The target is a DNA-binding helix-turn-helix protein from Providencia rustigianii, or possibly one domain of it: MIFSEAIQTANHLIHLIPILGKNHSRRDYEDAIKLVEYLVEYDPDNPLVEILCEKIDHYEDNAPEFADFNRKLKQCDDAVAVLRTLMDQYNLNTTDFANEIGSRSYVSRILNGERNLSLEHMKKLAERFKLPVTIFIK

The starting design is a 92-residue minibinder: MSREAKQILFRIRRVLRLSDRVFFRAEERPDEGGDDDRLREFLERLLELLKYLSQLRRLAIEERSDDREIFDAIEEAVAALQRYIRELRRRR

Predicted starting complex, target first:
């Protein structure tokens, strides 16, 4: 491979699609979304789709206009979200966690936000489902 | 539609589009000797996307969004990810 030609081509691509570079405006972000939508419809196998989605995610995670939204999203309880996900994936209900959490009513209170999952609950759930405990904590 | 509702909808729709692409790529790649570590990492990635959708659903409820489009999009994305996970587990 000729490295100088590959670098020159990449720099040209960054000129056309600025979100791929280091400094991105809101316009560059909005254009990246439009490009992803076009690629998914007309060229879904294009390798830019995943790359652009990662750049879009990075912009959304770090741009000041999303700071309040991101703070609110982080305030959502990660542990309860994982528990709901496991229930949906394994078709489980509140009666199926006696060994890890406790009674049906206690599990229901955790799901409703009236009680918190403890670290011991998270460890037992992680062991049962063969997941890292960090998925509950983030 | 409020600013928060638009942000939620944009992220839900991107999850759905990415999951379709990731799933079709996994179907087209040959399984070169039963690489359980690669399959496990893919399943864990899909579970992280489901966790993210649950958080987005929660935020939409807290913002008291009346926009049925948001909740329909969440349900569509959840159903798609669950189908992909079930299919991948069946192949193990």
């Amino acid at each position: 491979m000729i490295f100088s030609e590959a670098i020159q081509t990449a720099n040209h691509l960054i000129h056309l699609i600025p979100i791929l570079g280091k400094n991105h405006s809101r316009r560059d972000y909005e254009d990246a979304i439009k490009l992803v939508e076009y690629l998914v419809e007309y060229d879904p196998d294009n390798p830019l789709v995943e790359i652009l989605c990662e750049k879009i995610d990075h912009y959304e995670d770090n741009a000041p206009e999303f700071a309040d939204f991101n703070r609110k999203l982080k305030q959502c309880d990660d542990a309860v979200a994982v528990l709901r996900t496991l229930m949906d994936q394994y078709n489980l209900n509140t009666t199926d966690f006696a060994n890890e959490i406790g009674s049906r009513s206690y599990v229901s209170r955790i799901l409703n936000g009236e009680r918190n999952l403890s670290l011991e609950h998270m460890k037992k759930l992680a062991e049962r489902f063969k997941l890292p405990v960090t998925i509950f904590i983030k | 539609m409020s600013r928060e509702a638009k942000q939620i909808l944009f992220r839900i729709r991107r999850v759905l589009r990415l999951s379709d692409r990731v799933f079709f790529r996994a179907e087209e790649r040959p399984d070169e000797g039963g690489d359980d570590d690669r399959l496990r990492e893919f399943l864990e990635r899909l579970l992280e996307l489901l966790k993210y959708l649950s958080q987005l659903r929660r935020l939409a409820i807290e913002e008291r969004s009346d926009d049925r489009e948001i909740f329909d999009a969440i349900e569509e994305a959840v159903a798609a990810l669950q189908r992909y996970i079930r299919e991948l587990r069946r192949r193990r």

The binder's first helix lies along the target's acidic E50, D57 and E60 and reaches its aromatic F66 and F69. The second helix meets target L73, the stretch from C76 to Q89, and L131 and I135; the third touches target Q89 and Y90. Nothing here is measured: the structures and the effects on binding all come from computer prediction. Each mutant carries one or more swaps in the binder and is compared with the baseline, the best design so far.

Could L to P at position 59 cost the binder some of its grip? This second-helix leucine rests against target F69, K72 and L73.

Prediction: Yes, the grip loosens, and the model cannot place the mutant reliably. Proline lacks the backbone NH that a helix needs, so it probably distorts the helix as well as removing a hydrophobic contact.

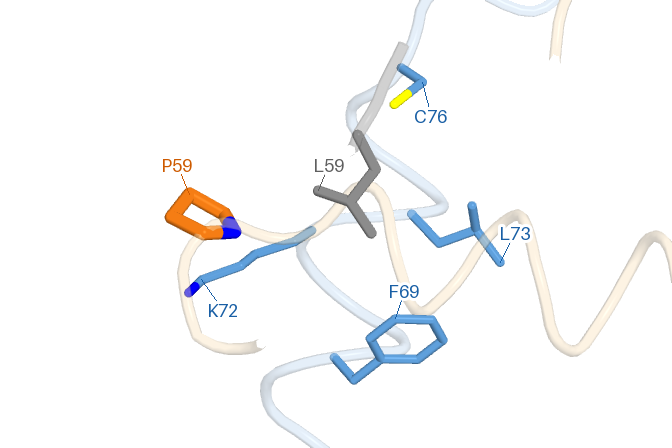
L to P at position 59, overlaid on the baseline pose near target F69, K72, L73 and C76, with the old side chain gray, the new one orange and target residues blue. In every panel, a dashed line is a polar contact in that particular model; only those that persist from model to model count as bonds in the text.

If R to D at position 58 were adopted, would it be worth keeping? This second-helix arginine touches target C76 and sits near target R84, another positive charge.

Prediction: Not especially; binding barely changes. Aspartate forms a salt bridge with target R84, and binder K51 gains one with target D78. Losing the C76 contact may offset the better charge match.

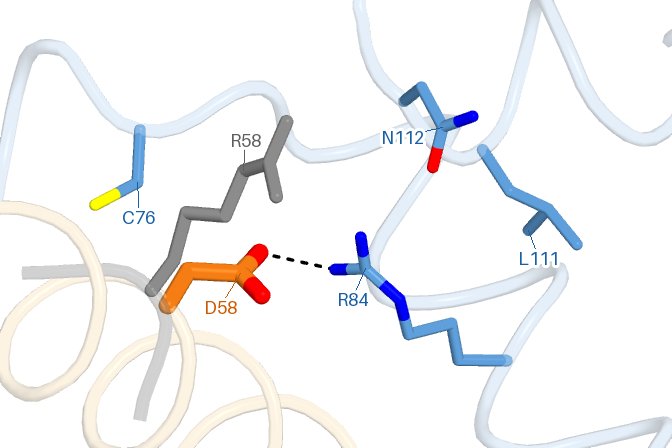
R to D at position 58, with target C76, R84, L111 and N112.

Does Y to W at position 52 make this a better binder? The tyrosine, in the second helix, leans on target L73.

Prediction: No, a much worse one, with no dependable docking arrangement. Tryptophan is also aromatic, but its larger double ring may not fit the space.

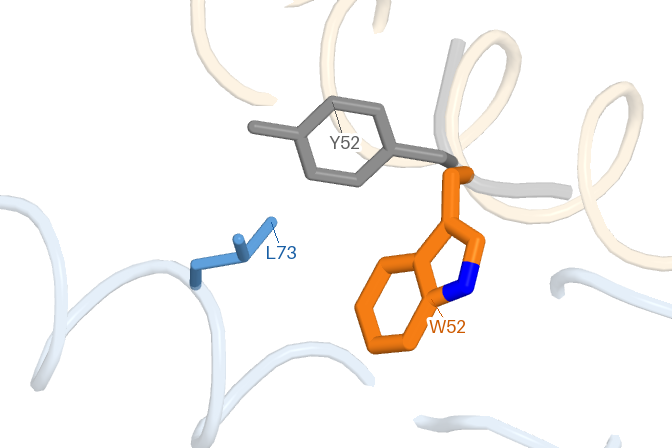
Y to W at position 52, with target L73.

If we introduced I to V at position 8, should we expect improvement? This first-helix isoleucine sits against target F69.

Prediction: No, expect a decline, and the binding mode becomes uncertain. Valine is just one carbon smaller, which suggests that the fit against this ring depends on reach.

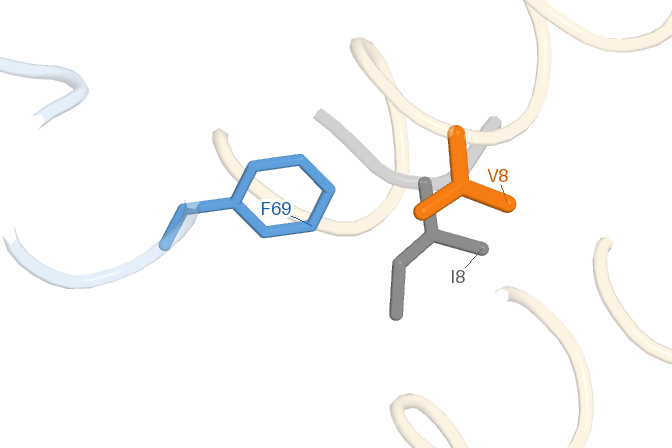
I to V at position 8, with target F69.

Could R to G at position 45 weaken the binder's hold? This second-helix arginine has no consistent contact with the target.

Prediction: No, the hold stays about as before. Glycine makes no lasting contact either, so there is probably little to lose at the interface.

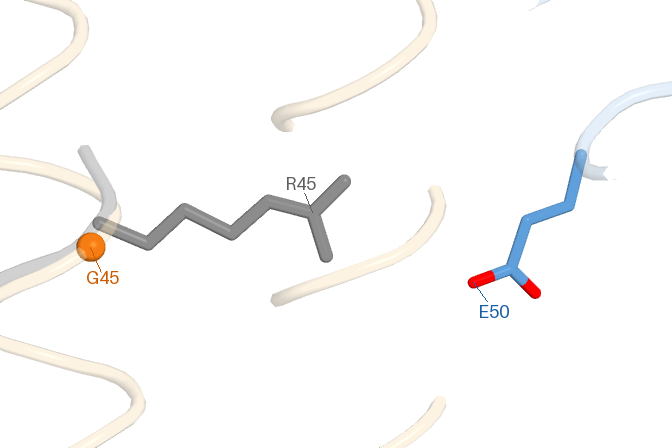
R to G at position 45, with target E50.

Would E to K at position 4, R to Y at position 14 and E to P at position 44 be worth adopting together? In the binder's first helix, E4 pairs with target K72, while R14 lies on target C53 and I56 and forms salt bridges with D57 and E60. Binder E44, in the second helix, grazes target P132.

Prediction: No, binding declines, and no trustworthy complex emerges. Lost salt bridges or a proline in a helix could explain it, but the effects cannot be separated.

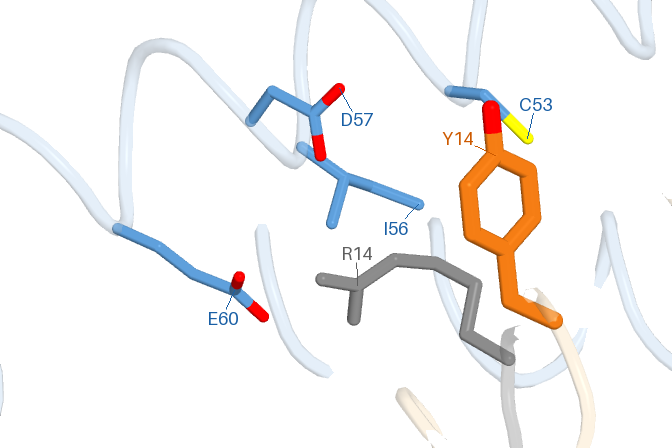
R to Y at position 14, with target C53, I56, D57 and E60.

Does L to E at position 56 improve the binder? This second-helix leucine nestles against target L73.

Prediction: No, it makes it far worse, leaving its placement unresolved. Burying a negative charge against a hydrophobic side chain is the likely cost.

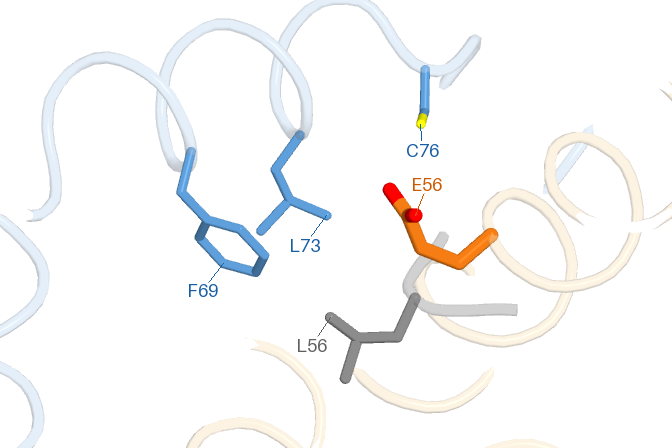
L to E at position 56, overlaid on the baseline pose near target F69, L73 and C76.

Should we expect a gain from R to K at position 21, Y to A at position 52 and S to A at position 54? Binder R21, in the first helix, touches target V49, pairs with E50 and hydrogen-bonds to the P44 backbone. Binder Y52 and S54, in the second, meet target L73 and A81 respectively.

Prediction: No, expect a steep decline, with no reliable fit. Since tryptophan also fares badly at 52, losing the tyrosine is a plausible cause, though any of the swaps could contribute.

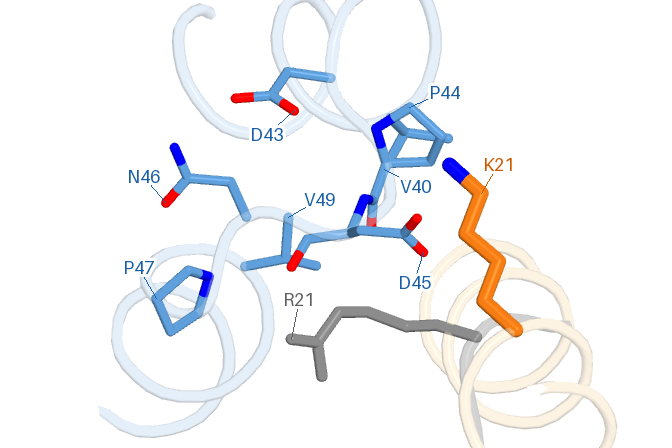
R to K at position 21, overlaid on the baseline pose near target V40, D43 to P47, and V49.

Could R to G at position 17, R to D at position 21 and E to D at position 48 cost the binder some grip? Binder R17 reaches from the first helix to target V40, and R21 pairs with target E50. Binder E48, in the second helix, touches target I135.

Prediction: Yes, the grip loosens greatly, and the model finds no convincing arrangement. Aspartate at 21 may repel target E50, and glycine may destabilize the helix, but neither is tested alone.

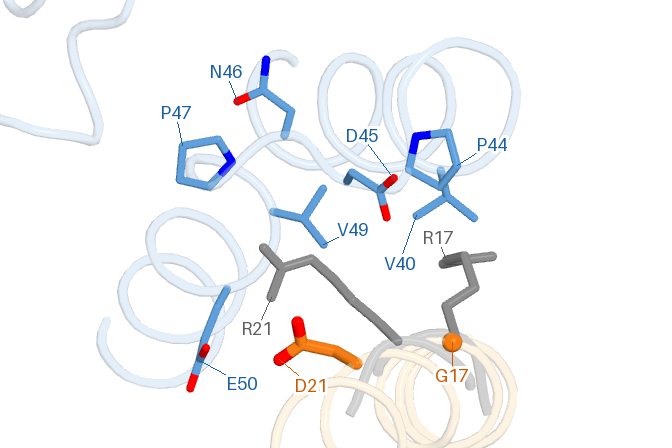
R to D at position 21 and R to G at position 17, overlaid on the baseline pose near target V40, P44 to P47, V49 and E50.

If L to I at position 43 were adopted, would it be worth keeping? This second-helix leucine makes no regular contact with the target.

Prediction: Yes, binding improves greatly, and this mutant becomes the baseline. The isoleucine also stays off the target. Nearby, binder L47 gains contact with target T85, and binder K51 pairs with target D77 and hydrogen-bonds to the F136 backbone, while some other contacts disappear. The branched side chain may alter how the helix sits, but the contacts do not explain so large a gain.

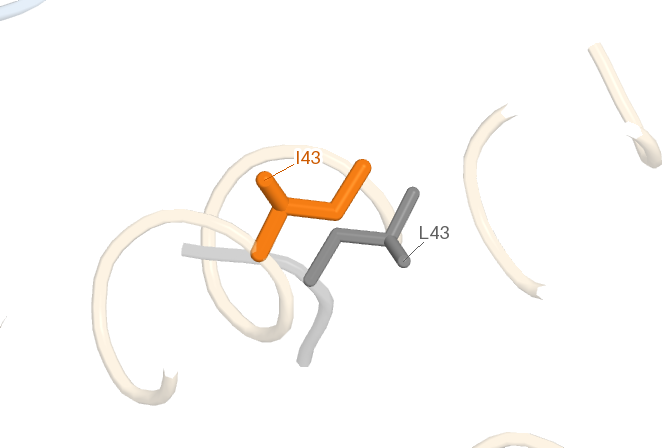
L to I at position 43, with no target residue near enough to show.

Do L to M at position 18, S to A at position 54 and R to E at position 58 make a better binder? In the current baseline, first-helix L18 touches target E50 and C53. Binder S54 hydrogen-bonds to target D78, while R58 lies against target C76 and D78 and bonds to the D77 backbone.

Prediction: Yes, a much better one, and all three swaps are carried forward. The binder shifts on the target. Its M18 keeps the leucine's partners, A54 settles against target A81 and V82, and E58 touches target C76 and A81 while pairing with R84. A small nonpolar side chain and a long acidic one plausibly suit these patches. No swap can take sole credit, and aspartate at 58 earlier made the same salt bridge without a predicted gain.

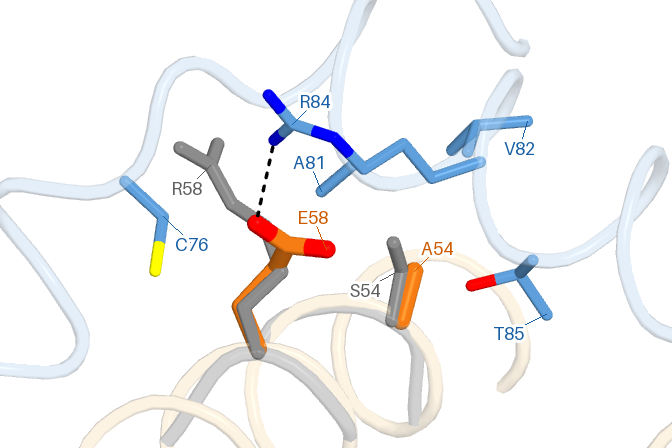
R to E at position 58 and S to A at position 54, with the old binder overlaid on the new pose near target C76, A81, V82, R84 and T85.

If we introduced Q to L at position 7, F to N at position 10 and Q to R at position 55, should we expect improvement? In the first helix, Q7 hydrogen-bonds to target E60 and touches F66 and F69; binder F10 has no stable partner. Second-helix Q55 touches target C76 and hydrogen-bonds to D78.

Prediction: No, expect no meaningful change. Binder L7 keeps the same neighbors without the hydrogen bond, N10 brushes target I33 and E37, and R55 reaches target L73 and pairs with D78. Gains and losses may cancel.

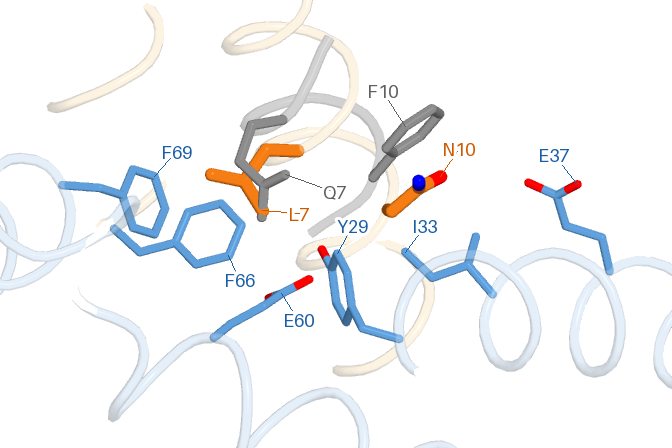
Q to L at position 7 and F to N at position 10, with target Y29, I33, E37, E60, F66 and F69.

Could Q to R at position 55, E to G at position 75 and A to G at position 79 loosen the grip? Binder Q55 meets target C76 and D78. In the third helix, E75 hydrogen-bonds through its backbone to target Q89, which binder A79 only skims.

Prediction: No, the grip stays much the same. Binder R55 pairs with target D78 and bonds to the L73 backbone. The glycines preserve the Q89 contacts, probably because these depend little on side chains.

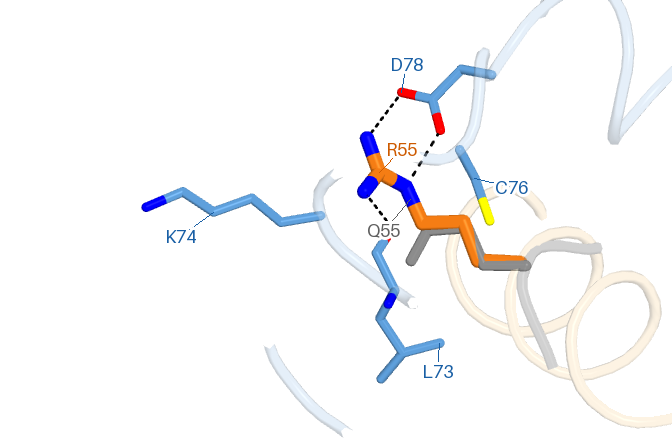
Q to R at position 55, with target L73, K74, C76 and D78.

Would Q to R at position 55 be worth keeping on its own? The glutamine again starts beside target C76, hydrogen-bonded to D78.

Prediction: Not especially; binding hardly moves. Arginine adds contact with target L73 and a salt bridge with D78, while binder R11 loses its hydrogen bond to target N70. Trading one polar link to D78 for another seems to add little.

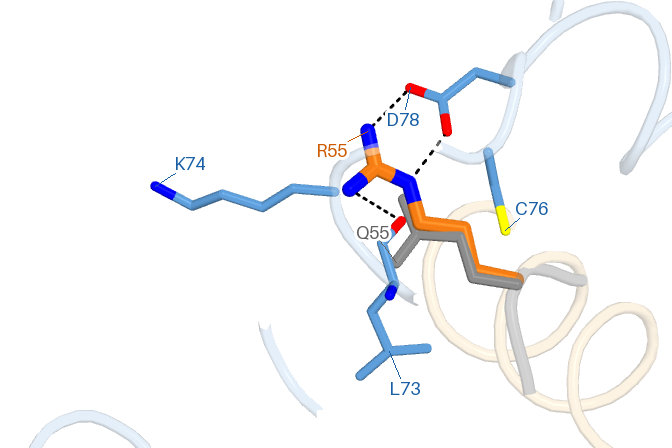
Q to R at position 55 as a single swap, with target L73, K74, C76 and D78.

Do L to I at position 59, Q to I at position 82 and R to Q at position 86 improve the binder? Its L59 rests on target F69, K72 and L73. Third-helix Q82 and R86 both hydrogen-bond to target Y90, and R86 also meets target K130 and the F129 backbone.

Prediction: No, they make it worse. Binder I59 keeps the leucine's partners, but I82 makes only glancing contacts and neither it nor Q86 bonds to target Y90. That loss may matter, although binder Q7 and R11 also lose hydrogen bonds.

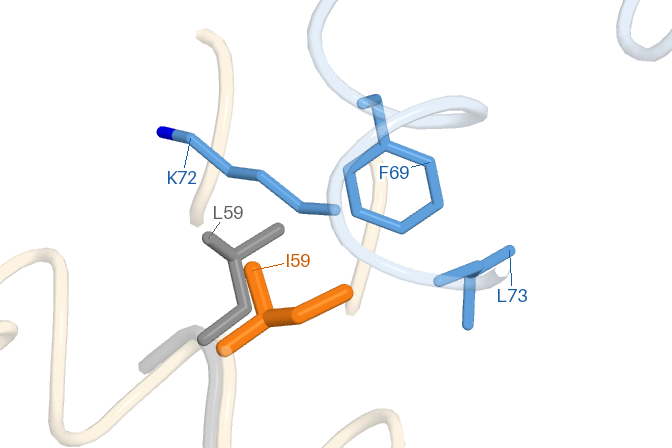
L to I at position 59, with target F69, K72 and L73.

Should we expect V to R at position 15 to help? This first-helix valine has no persistent contact with the target.

Prediction: No, expect a decline, even though arginine forms salt bridges with target D57 and D61. Binder L50 loses contact with target L131, but the contacts offer no clear explanation. Perhaps valine better supports the binder's own fold.

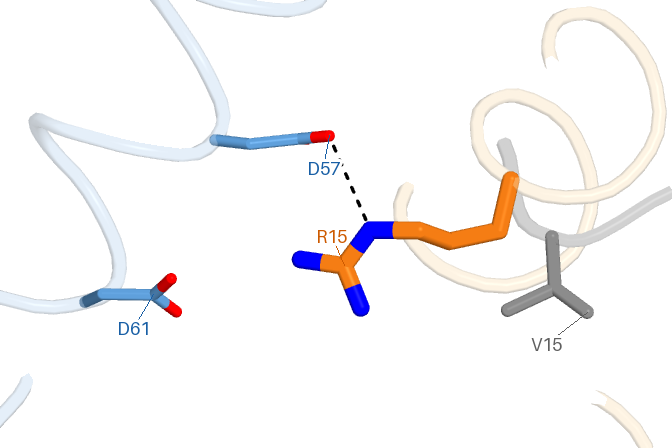
V to R at position 15, with target D57 and D61.

Could R to Y at position 17 cost the binder some of its hold? This first-helix arginine lies across target V40 and V49.

Prediction: No, the hold is essentially unchanged. Tyrosine touches target V36, V40 and C53. Its ring probably substitutes for the nonpolar stem of arginine on this hydrophobic patch.

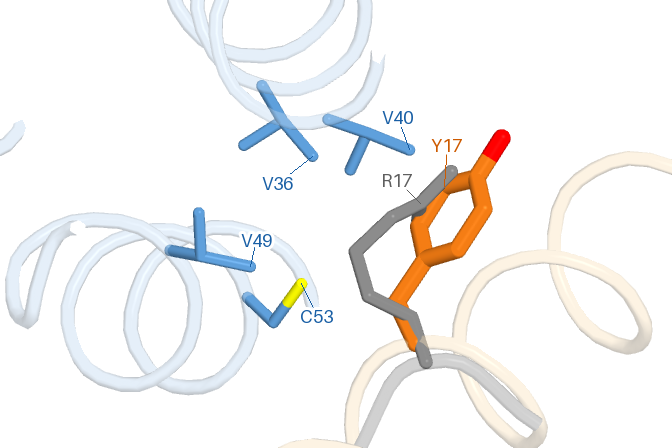
R to Y at position 17, with target V36, V40, V49 and C53.

If R to L at position 11, L to M at position 47 and A to S at position 54 were adopted, would they be worth keeping? First-helix R11 lies on target F69, pairs with E60 and hydrogen-bonds to N70. In the second helix, L47 touches target P132 and I135, and A54 touches target A81 and V82.

Prediction: No, binding declines sharply, and the mutant cannot be docked with any certainty. Leucine cannot make arginine's polar links, and serine may suit the nonpolar patch less well, but the blame cannot be assigned.

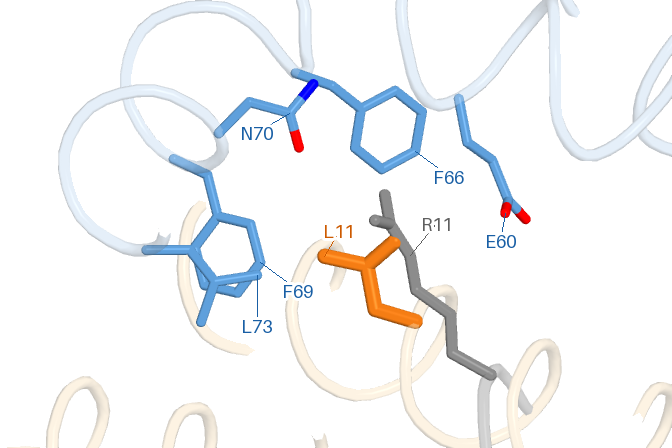
R to L at position 11, with target E60, F66, F69, N70 and L73.

Do R to F at position 11, R to K at position 21 and I to A at position 85 make a better binder? Binder R11 links to target E60, F69 and N70, and R21 pairs with target E50. Third-helix I85 covers target L131 and P132.

Prediction: No, a worse one, in a shifted position. Binder F11 touches target E60, F66 and F69 without polar bonds, K21 meets target V49 instead of E50, and A85 keeps only target P132. Each loss could contribute.

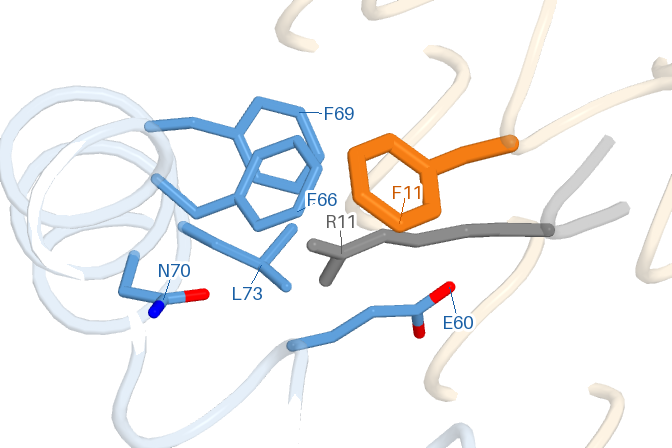
R to F at position 11, with target E60, F66, F69, N70 and L73.

The best design overall carries L to M at position 18, L to I at position 43, S to A at position 54 and R to E at position 58. It is predicted to bind far better than the start, with a confidently modelled interface: MSREAKQILFRIRRVLRMSDRVFFRAEERPDEGGDDDRLREFIERLLELLKYLAQLRELAIEERSDDREIFDAIEEAVAALQRYIRELRRRR

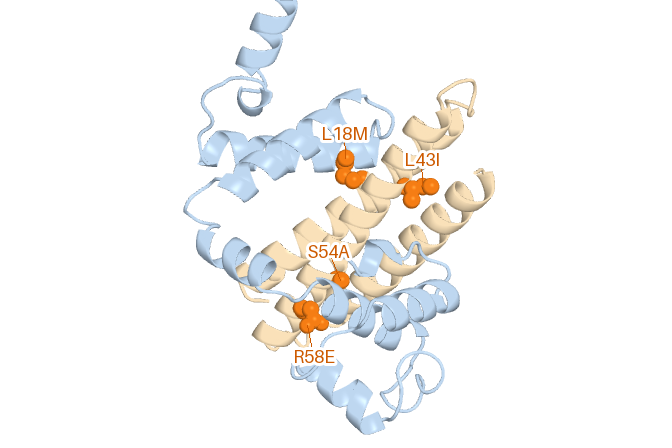
The whole final complex, with the target pale blue, the binder pale orange and side chains that differ from the start as orange spheres.

The predictions favor a closely fitted hydrophobic group around target F69 and L73: isoleucine at binder position 8 and leucine at 56 and 59, with tyrosine nearby at 52. They favor arginines at 11, 14 and 21 facing target D57, E60 and E50, although these are only ever replaced alongside other swaps. With the same caveat, they favor methionine at 18, small nonpolar alanine at 54 against target A81 and V82, glutamate at 58 opposite target R84, and hydrogen-bonding side chains at 82 and 86 for target Y90. Binder L47, L50 and I85 cover the nonpolar patch of target L131, P132 and I135. Isoleucine at 43 is predicted to help from outside the interface, while positions 17, 45 and 55 tolerate the swaps tried.

The predictions argue against proline at 59, a negative charge at 56, a shorter side chain at 8, a bulkier ring at 52 and arginine at 15. They also warn against judging a swap by its new salt bridges: no single swap made at 15, 55 or 58 improves predicted binding, though each adds that kind of bond.